A minibinder for a scallop protein, swap by swap

A tryptophan sits in a loop of our target, right beside a lysine, offering a broad ring to pack against and a backbone open to hydrogen bonds. Nearby helices add a nonpolar patch of phenylalanines and methionine. The target is a gamma-glutamylcyclotransferase family protein from the scallops, Pectinidae, and the binder is a helical protein of 72 residues. Every structure and outcome here is a computed prediction, and none comes from an assay.

Here is the target: MSNSMFKVFVYGTLKRGQPNNKMMEGIFDGEVTYMGRGLTGKAYPLVISAAKWNLPCMLSVEGTGKKIHGEVFEVDQEMLGFLDLFEGHPDFYKRSQIIVQLTEDHDGRKLDPPGIHTCWCYFFLHYDRSYLTLPFLDNYNSWGPHGQMYDEEEREDNSKEAGKTKDGPR

Here is the starting binder: MTEFEKFLAVLEEVMKKLNEKDREEAQGYKELIESMMENGAKDQKIFMEVRIVNGKFGHYPELNAIHLEIFA

The two are predicted to dock like this:
Amino acid sequence: MSNSMFKVFVYGTLKRGQPNNKMMEGIFDGEVTYMGRGLTGKAYPLVISAAKWNLPCMLSVEGTGKKIHGEVFEVDQEMLGFLDLFEGHPDFYKRSQIIVQLTEDHDGRKLDPPGIHTCWCYFFLHYDRSYLTLPFLDNYNSWGPHGQMYDEEEREDNSKEAGKTKDGPR
Amino acid sequence: MTEFEKFLAVLEEVMKKLNEKDREEAQGYKELIESMMENGAKDQKIFMEVRIVNGKFGHYPELNAIHLEIFA
């Protein structure tokens, strides 16, 4: 029983329904299991970097910005090692532990009160002060109303009729 | 030589150290990335594949070094 599992909070393109979620389906290395959706216990800036292909960037400025909606996955040590190299840890994204309030389990059932978990989170490291002038998000959706899509070629939320009160028009 | 071409050149050298299964996998990624470059795929898409390859094989420090240069 030396199979350690690590909780990882993802807030960007790796979330379910976002452009790069396939990486979290266990098709690369190691084990990955979806735990549910949650909210960070503290506020952080979440911005979209045009200079980095509209990637969402969570900045390690605790207490600034908003509490961030995201998802928690459990991964084994092999997958954590994969993610570290994939994210350029510790040189570009640096993971740190944060408190996450899990509000839904893996089946989408509401958790009330929320489950409290310590999770690894990859913070974008190489930002300058101009990043702190960008709009702060509380939830990332590549096709959301911010107008800075990561992958315009896969516009699934635009397959529905535009003009409703959902995500902005495309 | 572009940074993606440098990455692929180092990957080729790493492949000589891999077992058959890992070499076949790396060869598949190399061919995919070469095809994407030839067909004019966007750099973000090519880099996504480079990041995946580095996640798998970046424990070879020479490969990881090129990946970090591209990330910068």

The binder's third helix runs from the target's tryptophan, Trp53, across to Phe86 and Phe28, while its fourth helix lies by the target's Phe92. Each mutant is built on the best design so far, the incumbent, and compared with it. Swaps always refer to the binder.

We begin with Y29F and F71V, which are predicted to diminish binding sharply. In the incumbent, Tyr29 only grazes the target's Phe28, while Phe71 rests on the target's Glu87 and Phe92 and makes a backbone hydrogen bond to Lys52. Valine may be too short there, but the mutant has no reliable placement, and we cannot separate the swaps.

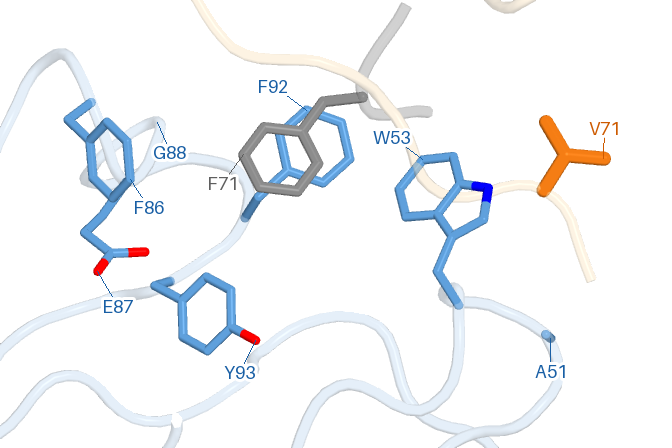
F71V laid onto the earlier pose near the target's Glu87 and Phe92, with the old side chain gray, the new one orange and target residues blue. Throughout, dashed lines are the polar contacts of just the one model drawn; some don't hold up in repeat predictions, and the text doesn't count them.

With N54L and F71K, predicted binding is much weaker. The binder's Asn54 hydrogen-bonds to the backbone of the target's Leu85, which a leucine side chain cannot do, and lysine replaces a ring with a flexible, charged chain. Either could matter, and no convincing complex emerges to tell us which.

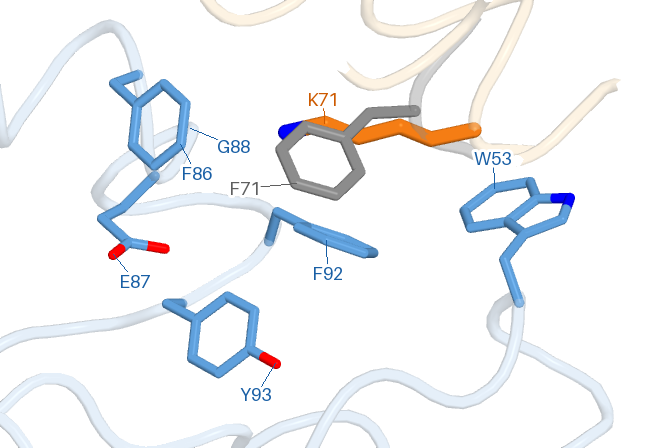
F71K beside the target's Trp53, Glu87 and Phe92.

Combining N54P, K56V and F71Y brings a large predicted loss. The model cannot dock this mutant with any certainty. Proline probably disrupts the third helix, valine gives up the salt bridge from Lys56 to the target's Asp29, and tyrosine adds a hydroxyl to accommodate.

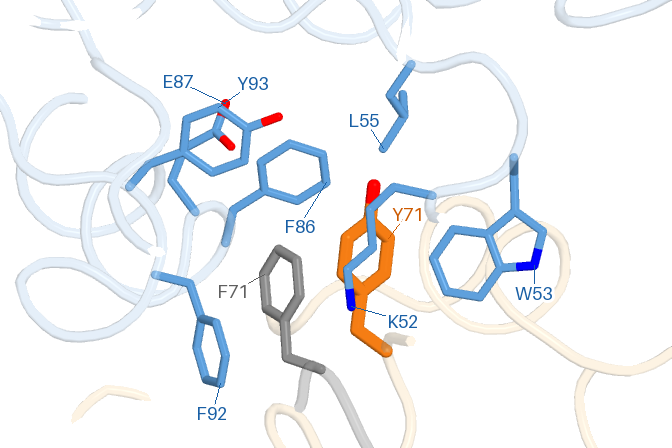
F71Y laid onto the earlier pose by the target's Leu55, Glu87 and Phe92.

L68D with F71I is predicted to diminish binding greatly. The binder's Leu68 lies against the target's Gly88, Asp91 and Phe92, whereas aspartate finds no lasting contact, plausibly because an acid is unwelcome beside Asp91. Ile71 keeps only Phe92. The binder shifts, picking up packing on the target's Trp53 and Tyr150 but losing a salt bridge to Glu153 and a contact with Phe28.

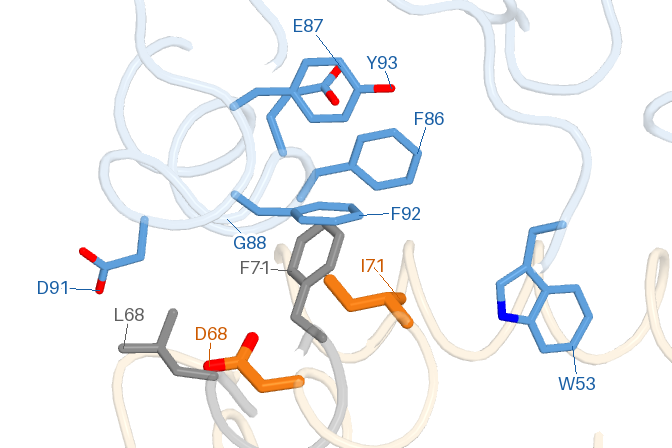
F71I and L68D near the target's Glu87, Asp91 and Phe92.

Next come Q44Y, M48V and G58E, and predicted binding is far weaker. In the incumbent, Gln44 hydrogen-bonds to the backbone of the target's Tyr150, Met48 reaches the target's Asn20, Met23 and Phe86, and Gly58 just brushes its Leu85. Valine is shorter than methionine and less suited to a helix, but without a trustworthy structure that explanation is a guess.

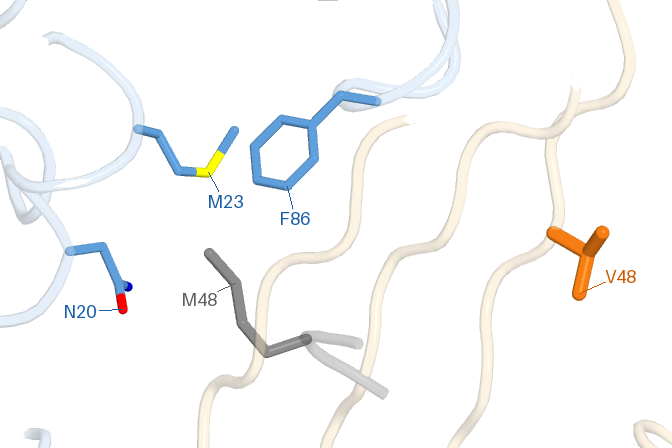
M48V laid onto the earlier pose near the target's Asn20, Met23 and Phe86.

R51K on its own is predicted to boost binding. Arginine packs on the target's Phe86, hydrogen-bonds to its backbone and forms a salt bridge with Glu87; lysine keeps only the packing, so the local contacts do not explain the gain. Elsewhere, the binder's Glu3 pairs with the target's Lys52, Asp43 meets Trp53, and Met48 trades Met23 for Tyr150, while Phe71 loses its backbone bond. Perhaps the smaller side chain lets the binder settle differently. This mutant becomes the incumbent.

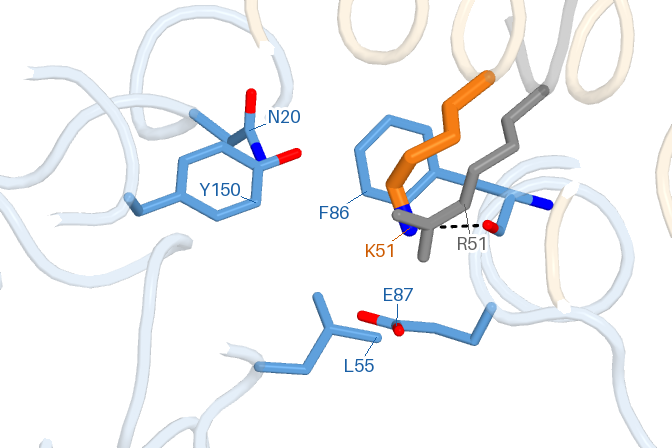
R51K beside the target's Phe86 and Glu87.

For K56N, H59R and A72L, the result is a steep predicted loss. The incumbent's Lys56 lays its long chain on the target's Phe28 and Phe82, which asparagine would struggle to match. His59 hardly reaches the target's Leu85, and Ala72 sits against its Phe92, so both positions take on bulk near the surface. The mutant's placement is too uncertain to assign a cause.

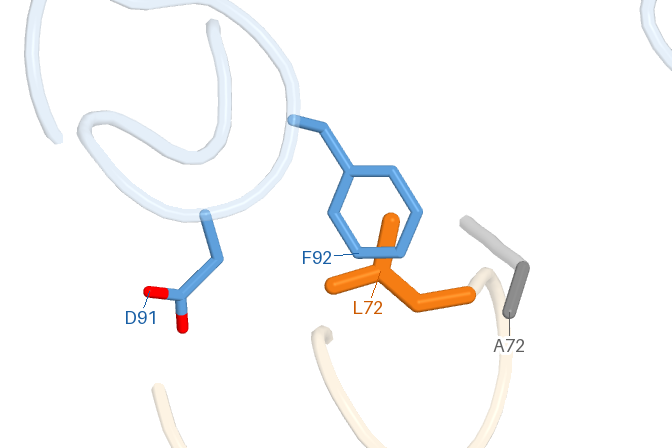
A72L laid onto the earlier pose by the target's Asp91 and Phe92.

The single swap I52F gives weaker predicted binding. Isoleucine touches the target's Met23, and phenylalanine extends to Phe28 and Phe82 as well, but the binder's Lys56 loses its hold on Phe28. In these surroundings the ring may be competing with a neighbor for the same surface.

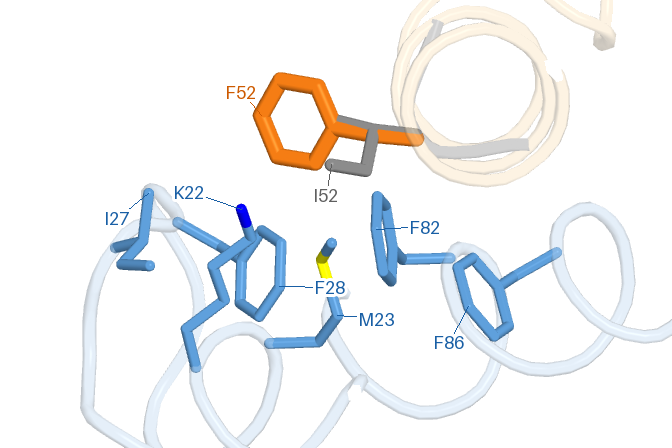
I52F among the target's Met23, Phe28 and Phe82.

I52Y with A72I is predicted to diminish binding severely. Tyrosine would bring a hydroxyl toward the nonpolar patch around the target's Met23, and isoleucine would add a branched side chain at Phe92. Both are plausible costs, though the model offers no dependable complex to inspect.

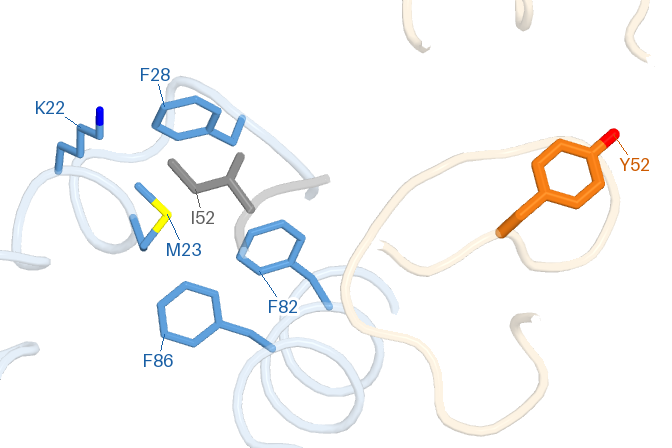
I52Y laid onto the earlier pose near the target's Met23, Phe28 and Phe86.

With F47S alone, we get a predicted loss. Serine still touches the target's Trp53, but with far less surface than a ring. The binder's Phe71 gains contact with Trp53 while leaving the target's Glu87 and Gly88, and Ile70 loses a backbone bond to Lys52. Phe47 therefore seems both to cover the tryptophan and to help position the fourth helix.

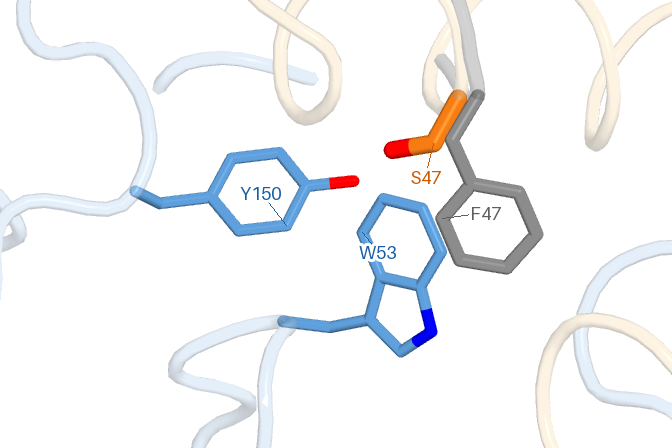
F47S beside the target's Trp53 and Tyr150.

When Q44L joins K56D, predicted binding is far weaker. In the incumbent, Gln44 packs on the target's Trp53 and Tyr150 and hydrogen-bonds to both backbones, while Lys56 covers the target's Phe28 and Phe82. The binder now adopts a different pose, in which neither new residue holds a contact. Leucine cannot make those bonds, and aspartate is a poor partner for aromatic rings.

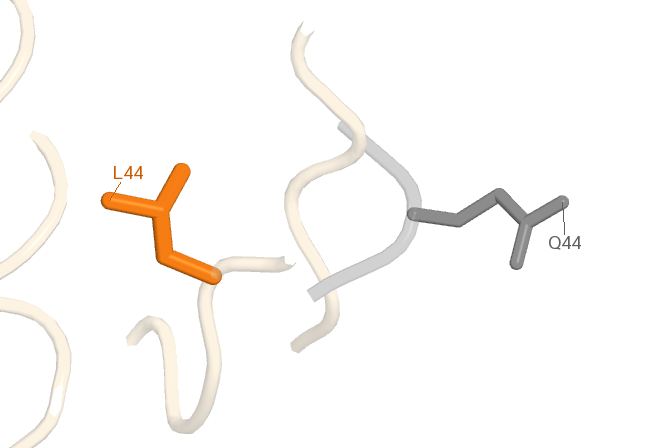
Q44L with the old binder laid onto the new pose, where no target residue is close enough to draw.

K56Y and N64E together produce a large predicted loss. Tyrosine keeps the target's Phe28 and Phe82 and adds a hydrogen bond to the backbone of Ile27. However, the binder's position 64, which only skims Leu85 as asparagine, now puts an acid near the target's Asp91. Contacts with the target's Lys52 and Trp53 also drop away. Charge repulsion is the likelier cause, though neither swap is tested alone.

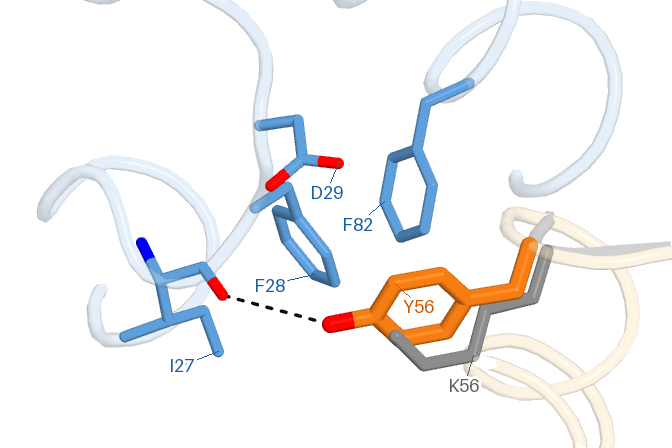
K56Y near the target's Ile27, Phe28 and Phe82.

The combination K42L, Q44W and F71E is predicted to diminish binding. Leu42 finds the target's Glu153, where lysine only grazes Glu152. Trp44 lies on the target's Trp53, Tyr150 and Asp151 but forfeits glutamine's hydrogen bonds. The incumbent's Phe71 nestles among the target's Leu55, Glu87, Gly88, Phe92 and Tyr93, and glutamate retains only Phe92, perhaps because its charge suits neither the rings nor Glu87.

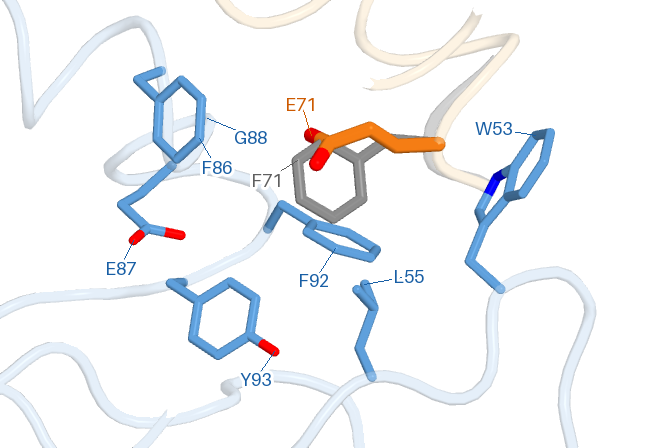
F71E near the target's Leu55, Glu87, Phe92 and Tyr93.

With G55A and I70M, predicted binding is stronger. Glycine makes only glancing contact, whereas alanine's methyl group sits against the target's Met23, Phe28, Phe82 and Phe86. It probably fills a small hollow and steadies the helix too. Met70 keeps isoleucine's packing and backbone bond at the target's Trp53, though not the bond to Lys52. The binder's Phe4 also reaches Trp53, while Ile52 leaves the target's Met23 and Lys56 leaves Phe82. The swaps share the credit, and both pass into the new incumbent.

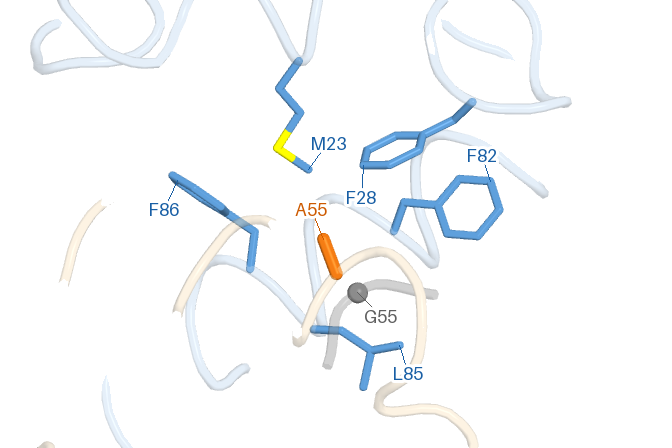
G55A among the target's Met23, Phe28, Phe82 and Phe86.

M48F, I52F and F71L together yield a predicted gain. Phe48 keeps the target's Pro19 and Asn20, giving up Gln148, Met149 and a backbone bond to Asn20. Where Ile52 touches the target's Lys22 and Phe86, Phe52 spreads over Lys22, Met23, Ile27 and Phe28. Leu71 holds only the target's Phe92, and the binder's Lys51 gains a hydrogen bond to the backbone of Phe86. Recall that I52F alone gave a predicted loss; changed neighbors at 48 and 55 may now let the ring fit, but no mutant isolates that. All three swaps are kept.

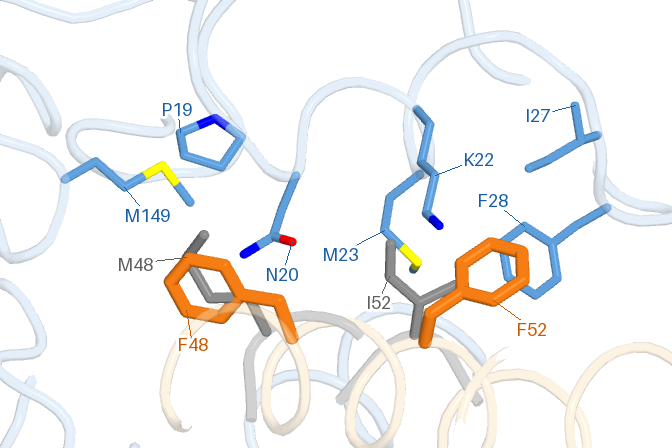
M48F and I52F by the target's Pro19, Asn20, Lys22, Met23, Ile27 and Phe28.

That incumbent is the best design overall, carrying M48F, R51K, I52F, G55A, I70M and F71L. Its interface is modelled with confidence, and its predicted binding is far stronger than that of the starting binder.

Here is its sequence: MTEFEKFLAVLEEVMKKLNEKDREEAQGYKELIESMMENGAKDQKIFFEVKFVNAKFGHYPELNAIHLEMLA

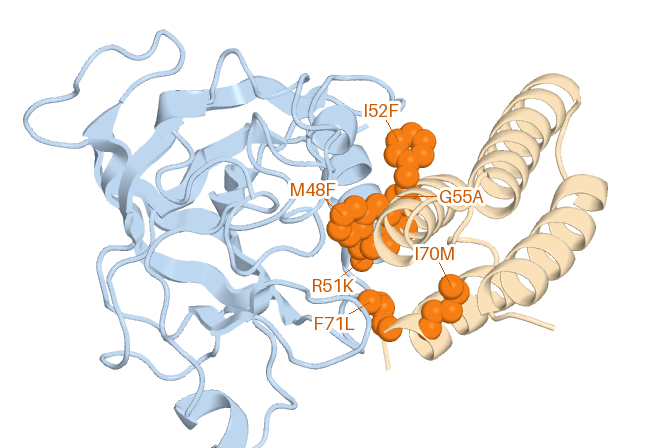
The whole final complex, with the target pale blue, the binder pale orange and side chains that differ from the start as orange spheres.

So what does this target want? The predictions favor surrounding its Trp53 with nonpolar side chains, here the binder's Phe4, Phe47 and Met70, with the ring at 47 the best supported. Over the target's Met23, Phe28 and Phe86, they favor a small alanine at 55 and a long side chain at 56, with phenylalanines at 48 and 52 supported only in combination. Leucines at 68 and 71 cover the stretch from the target's Gly88 to Phe92.

They also favor polar anchors: the binder's Gln44, Lys51 and Asn54 bond to the target's backbone at Trp53, Phe86 and Leu85, while its Glu3 and Glu49 pair with the target's Lys52 and Lys22. They disfavor serine at 47 and, on evidence from combined swaps, acids at 56, 64, 68 or 71, proline in the third helix, and the loss of the amides at 44 and 54.